# Nanobody mutations at the tryptophan loop of a Barwin domain

A tryptophan in a surface loop was the most distinctive residue of the site addressed on this target, a Barwin domain-containing protein from Xylariales. The sequence used may be a single domain of that protein.

Target sequence: MFSLTKIVAAVGLVATSAVAFTGDLTHYDAGLGACGWTNTASDMIVALAIAQYGTDANPNNAAVCGKQIAINYNGKTVVAEVVDKCWGCASGDIDVSNAVFSQLTDLGVGRVQVTWDFI

Starting nanobody (VHH): QVQLQESGGGLVQAGGSLRLSCAASGRTFSDFAMGWFRQAPGKEREFVTAIDRSGVYKNYADSVKGRFTISRDNAKNTAYLQMNSLKPEDTAVYYCAGEDRGGGSSDNRWNYWGQGTQVTVSS

Every structure and outcome here was computed, with a score for the predicted interface standing in for any measurement. Numbering runs sequentially along each chain and follows no antibody scheme.

In the starting model, all three nanobody CDRs met the target's tryptophan, Trp87. CDR2 also reached target Ile50 and Ala51 on a helix, while CDR3 ran along target residues Asp24 to Gly31 and contacted its Asp93 and Asp95. Each mutant was made from, and compared with, the parent sequence, meaning the best design up to that point.

## The flanks of the tryptophan loop

The first mutant combined I51V in CDR2 with R101P in CDR3. Binder Ile51 had only grazed target Trp87. Binder Arg101 had hydrogen-bonded to the target's Thr26 and Asp24 backbone, lain against its Gly88 and Cys89, and formed a salt bridge with its Asp93, though close to its like-charged Arg111. The pair was predicted to improve binding and became the parent sequence. Val51 remained marginal, while Pro101 rested on target Cys86, Gly88 and Cys89, and binder Ser106 gained hydrogen bonds to the backbone of target Asp29 and Gly31. Relieved repulsion and a stiffer CDR3 may have outweighed the lost polar contacts, although neither mutation was tested alone.

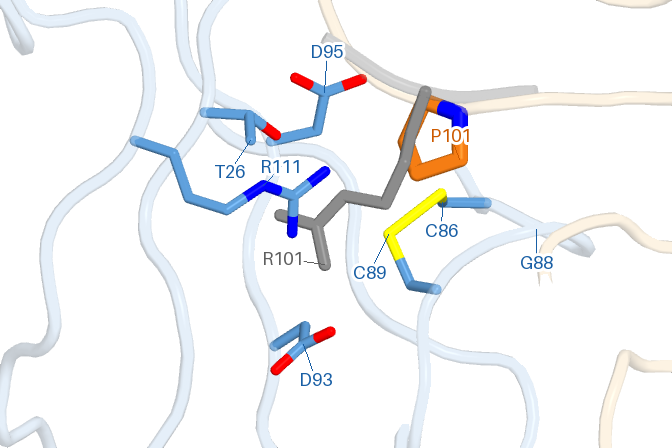
R101P, with the old side chain in gray, the new one in orange, and target residues including Cys86, Asp93 and Arg111 in blue. The close-ups each come from a single predicted structure, whose polar contacts are dashed; the text follows the consensus of the predictions, so the two can differ.

R53G and N59Q both lay in CDR2. Arg53 had leaned on target Gly88, and Asn59 had touched target Thr55 and Trp87 while hydrogen-bonding to the target backbone at Thr55 and Asp56. This mutant scored above the parent sequence and replaced it. Gly53 made no lasting contact, whereas Gln59 kept the asparagine's contacts and added a hydrogen bond to target Lys85. The longer reach of glutamine was a plausible reason, but its share could not be separated from that of R53G.

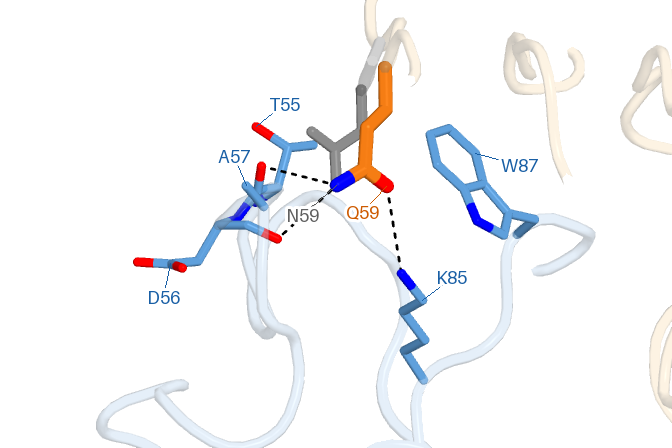
N59Q beside target Thr55, Asp56, Lys85 and Trp87.

In CDR3, G102V was paired with R109N. The Gly102 backbone had hydrogen-bonded to target Asp95. Arg109 had formed a salt bridge with the same aspartate, touched target Cys86 and bonded to the backbone of target Lys85. The combination was computed to be strongly unfavorable and was dropped. Val102 only brushed target Arg111, Asn109 found no stable partner, and binder Gly104 and Ser106 lost contacts too. A short, neutral asparagine probably could not replace the arginine, and valine may also have strained the loop.

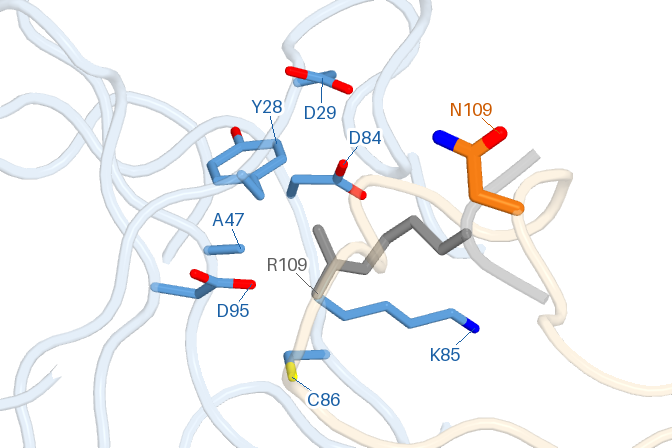
R109N with target Tyr28, Lys85, Cys86 and Asp95.

## Around Trp87 and the edges of the site

D52W changed a CDR2 residue in slight contact with target Trp87. It came with D107K in CDR3, where the aspartate had lain against target Gly31 and bonded to the backbone of target Leu32. The mutant scored far below the parent sequence and was set aside. No reliable placement of the nanobody emerged, so contacts could not show whether the added bulk or the reversed charge was responsible.

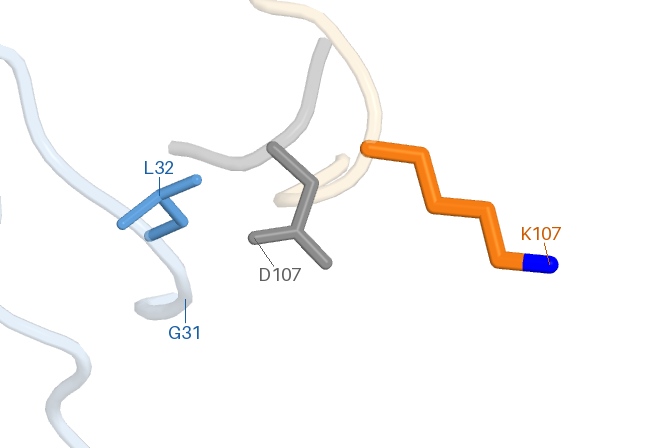
D107K near target Gly31 and Leu32, with the mutant laid onto the earlier design's pose.

A33G removed a CDR1 methyl group that had rested on target Trp87. Predicted binding was essentially unchanged, and the parent sequence was retained. Gly33 lightly touched target Trp87 and Gly88, binder Glu99 gained contact with target Cys86, and binder Gln59 no longer lay against target Thr55. The methyl group appeared dispensable.

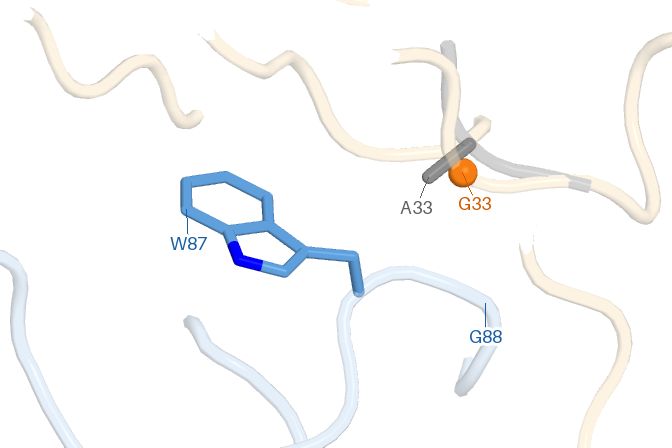
A33G next to target Trp87 and Gly88.

V51E and W110Y altered two more binder neighbors of target Trp87, which Val51 had skimmed and Trp110 had pressed against. By the score, the result was greatly inferior, and it was not kept. Both new residues made only faint contact with Trp87. Binder Gln59 also lost its hold on target Thr55, as did binder Gly102 on target Asp95. The smaller ring may have covered the tryptophan poorly, or a charge at the usually inward-facing position 51 may have disturbed CDR2.

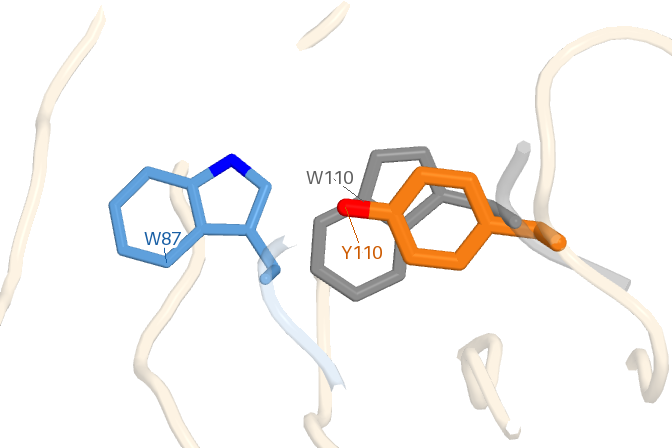
W110Y and target Trp87.

Another mutant carried A33M and E99N. Both old residues had touched target Trp87, and Glu99 in CDR3 had also hydrogen-bonded to the target backbone at Trp87 and Gly88. Together they were predicted to impair binding severely, so neither was carried forward. The modelled complex was too uncertain to assign contacts. Methionine might have crowded a spot where alanine and glycine both fitted, but E99N could also have contributed.

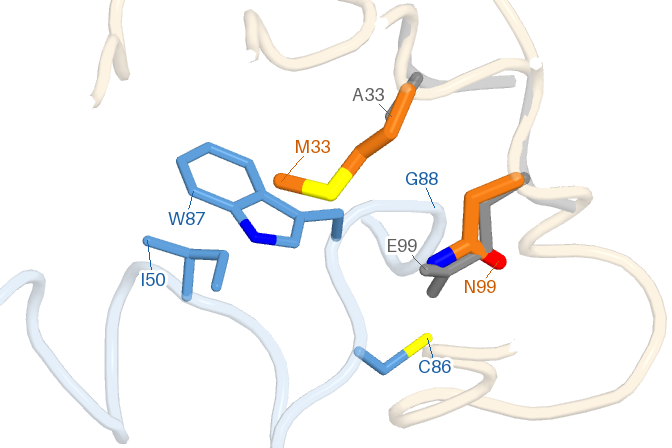
E99N and A33M near target Cys86, Trp87 and Gly88, with the mutant laid onto the earlier design's pose.

Y57H exchanged the CDR2 ring that sat on target Ile50 and Ala51. It scored about level with the parent sequence, which stayed in place. His57 covered the same helix residues, suggesting that either flat ring served in this setting.

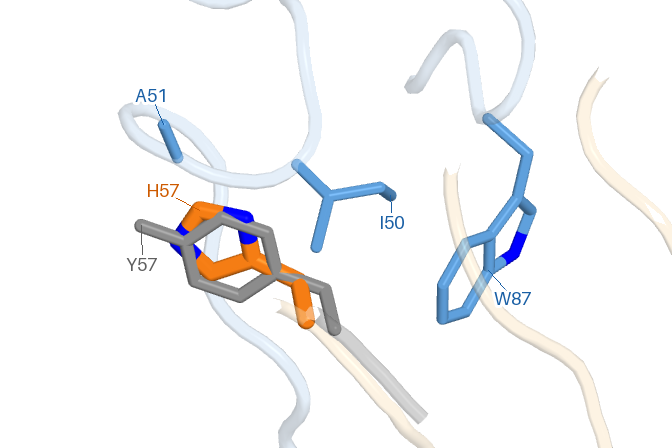
Y57H with target Ile50, Ala51 and Trp87.

A33N was then combined with G104N. Binder Ala33 had contacted target Trp87, and Gly104 in CDR3 had shared a backbone hydrogen bond with target Asp29. The mutations were computed to be highly unfavorable and were discarded. Without a dependable pose, the cause remained open. Asparagine could have been too large beside the tryptophan, or ill-suited to a close backbone approach that glycine allowed.

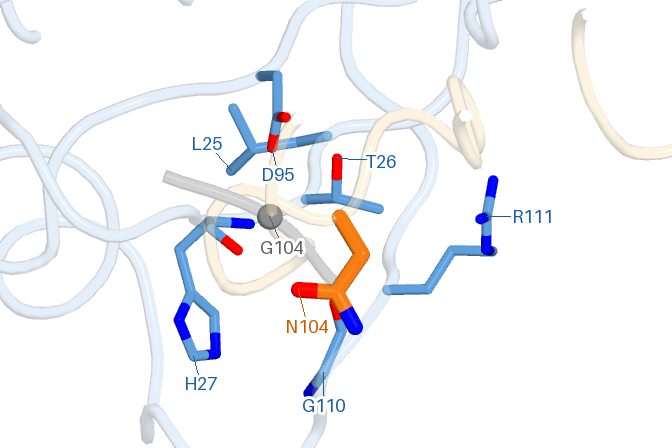
G104N near target Thr26, His27, Asp95 and Arg111, with the mutant laid onto the earlier design's pose.

## CDR3 and the target's aspartates

R109D reversed the charge of the binder arginine that had engaged target Lys85, Cys86 and Asp95. This single mutation scored far below the parent sequence and was rejected. Asp109 had no persistent contact, and binder Glu99 lost its hydrogen bonds to the backbone of target Trp87 and Gly88. The likely cause was that a short carboxylate both broke the salt bridge and faced an already acidic surface.

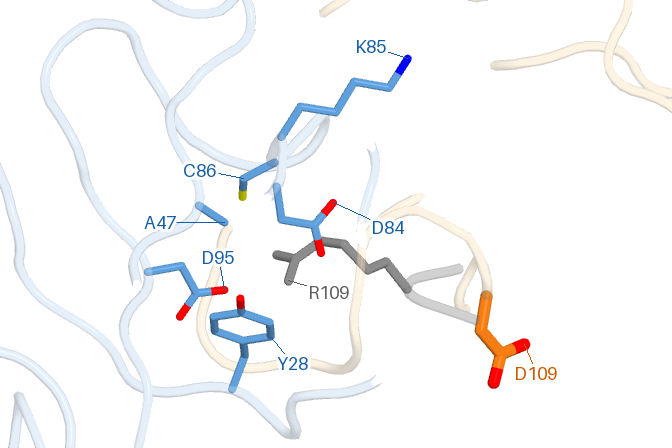
R109D among target Tyr28, Asp84, Lys85, Cys86 and Asp95.

D31T, Y57E, S106H and R109G came together. Binder Asp31 had grazed target Gly88, Tyr57 had covered the target helix, and Arg109 had paired with target Asp95. Binder Ser106 had nestled against the target's Ala30 to Leu32, hydrogen-bonding to its Asp84 and its Asp29 backbone. The set was predicted to impair binding greatly and was not adopted. Thr31 stayed peripheral, Glu57 only skimmed target Ala51 and Trp87, His106 just reached target Tyr28, and Gly109 held nothing. Binder Glu99 also ended up near the like charge of target Asp95. Losing the arginine fitted the earlier results, but several patches had loosened at once.

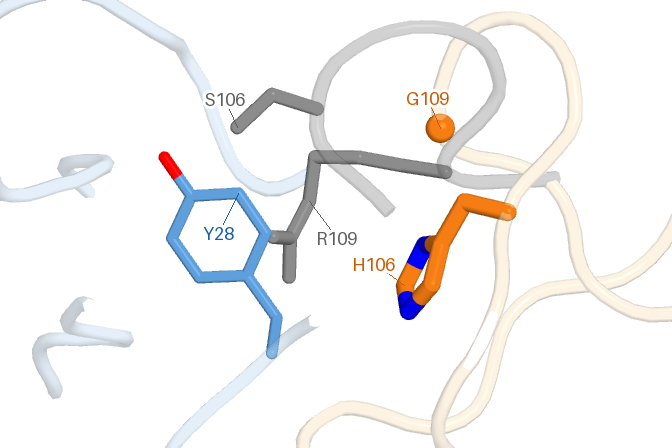
S106H and R109G with target Tyr28, the old binder laid onto the new pose.

S105G removed a CDR3 side chain that had touched target Asp29. The change was computed to be roughly neutral, leaving the parent sequence as it was. Gly105 made no regular contact, but binder Pro101 gained a backbone hydrogen bond to target Arg111, and binder Arg109 settled against target Tyr28. The links from binder Gln59 to target Thr55 and from binder Gly102 to target Asp95 disappeared, so neither they nor the serine seemed essential.

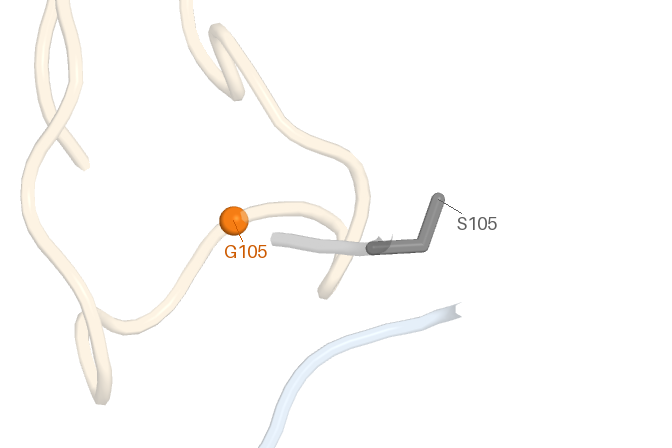
S105G, with the old binder laid onto the new pose and no target residue near enough to draw.

## The Gly88 face and the Asp29 loop

One mutant joined D31T, V51T, G53D and E99K. Binder Asp31 and Val51 had lightly touched target Gly88 and Trp87, respectively, Gly53 had lacked a partner, and Glu99 had bonded to the backbone of both those target residues. It proved far inferior by the score and was abandoned. The prediction gave no trustworthy arrangement, so contacts did not explain the result. Lysine may have suited the tryptophan loop poorly, or Asp53 may have been repelled by the target's acidic groups.

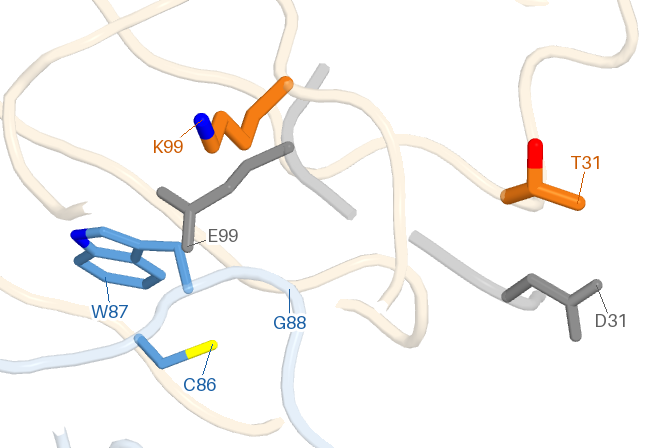
E99K and D31T with target Cys86, Trp87 and Gly88.

S106A and R109S shortened two CDR3 side chains. Ser106 had contacted the target's Asp29 to Leu32 and Asp84, and Arg109 its Lys85, Cys86 and Asp95. The double mutant was computed to be very unfavorable, and the parent sequence stood. Ala106 was left with a backbone hydrogen bond to target Asp84, Ser109 had no consistent contact, and binder Gly104 and Ser105 let go of target Asp29. Loss of the salt bridge was again a likely factor, perhaps compounded by the missing hydroxyl at position 106.

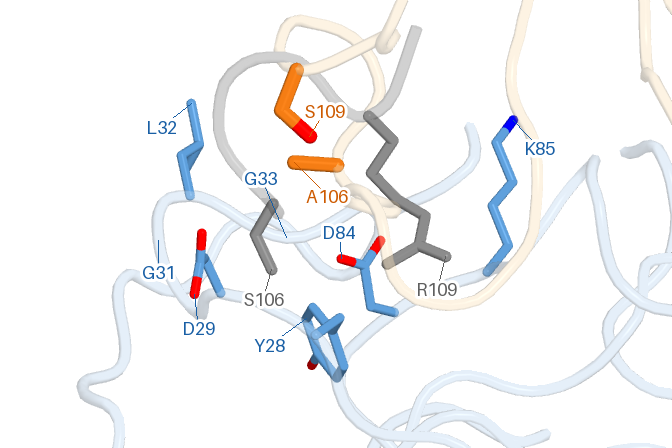
S106A and R109S near target Tyr28, Asp29, Asp84 and Lys85.

D31L, A33G, G53R and E99W spanned all three CDRs. Asp31 had brushed target Gly88, Ala33 had rested on target Trp87, Gly53 had been unengaged, and Glu99 had hydrogen-bonded to the backbone of that target loop. This mutant scored far above the parent sequence and took its place. Leu31 and Gly33 made only light contacts, but Trp99 lay across target Cys86, Trp87 and Gly88. Arg53 formed salt bridges with target Asp24 and Asp93, bonded to the loop's backbone and ran along target Gly88 to Ala90. Binder Arg109 added contacts with target Tyr28 and Asp84, while binder Gln59 and Gly102 gave up hydrogen bonds.

A broad ring probably covered the loop better than glutamate, asparagine or lysine could, perhaps using room left by Gly33. The restored Arg53 may have benefited from the earlier removal of binder Arg101, which had contacted the same two aspartates. No single mutation could be credited with the gain.

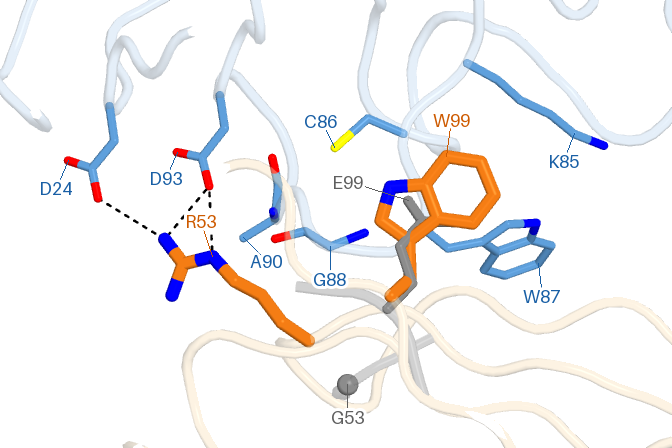
G53R and E99W with target Asp24, Cys86, Trp87, Gly88 and Asp93.

## CDR2 and the helix

Y57H was made again in this background, where binder Tyr57 still sat on target Ile50 and Ala51. The mutation was predicted to improve binding and was kept. His57 touched the same residues, but binder Phe47 in the framework now met target Trp87, and binder Asp52 met target Ala90. Binder Arg53 moved its backbone hydrogen bond from target Trp87 to Gly88 and left target Cys89. The histidine's own contacts did not explain why a formerly neutral mutation helped, although its smaller ring may have let the surroundings settle differently.

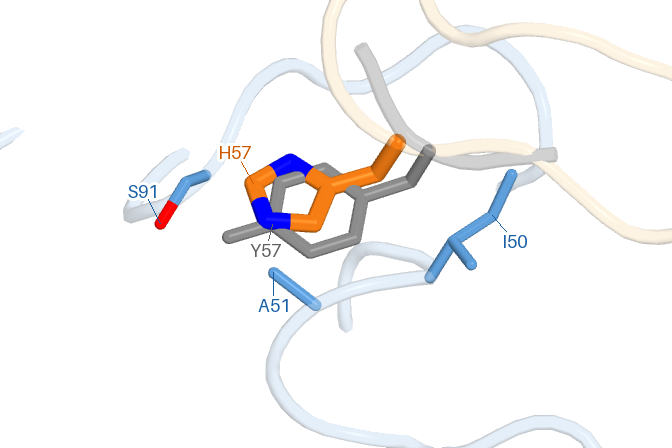
Y57H beside target Ile50, Ala51 and Ser91.

## The whole interface

That mutant was the best design overall, scoring far above the starting nanobody with a confidently predicted interface. It carried D31L, A33G, I51V, Y57H, N59Q, E99W and R101P, with position 53 back at its original arginine.

Final sequence: QVQLQESGGGLVQAGGSLRLSCAASGRTFSLFGMGWFRQAPGKEREFVTAVDRSGVHKQYADSVKGRFTISRDNAKNTAYLQMNSLKPEDTAVYYCAGWDPGGGSSDNRWNYWGQGTQVTVSS

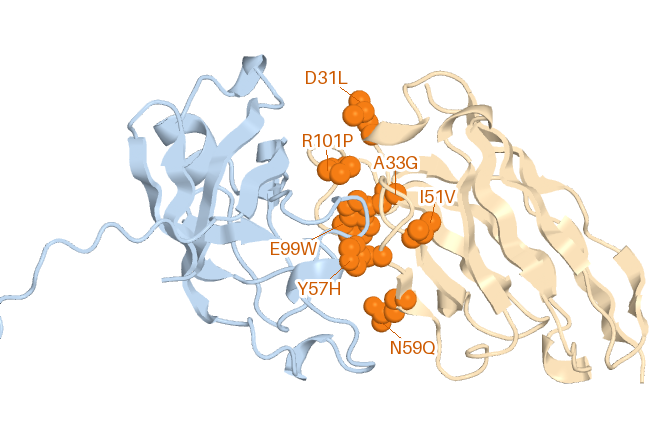
The final complex, with the target in pale blue, the binder in pale orange, and side chains that differ from the start as orange spheres.

The predictions favored a largely aromatic enclosure for target Trp87, built from binder Phe47, Trp99 and Trp110 together with Ala50 and Gln59. Around it, the preferred binder had proline at 101 against the target's Cys86 to Cys89, a flat ring at 57 on the helix, and serine at 106 against target Asp29 and Ala30. Positive charge was favored where it met acidic partners, with binder Arg53 at target Asp24 and Asp93 and binder Arg109 at target Asp95.

The clearest thing to avoid was replacing Arg109, since every mutant lacking it scored far lower. On weaker evidence from combined mutations, the predictions also favored keeping binder position 33 small, 51 hydrophobic, 102 and 104 as glycine, 52 and 107 as aspartate, and 110 as tryptophan, while avoiding asparagine or lysine at 99.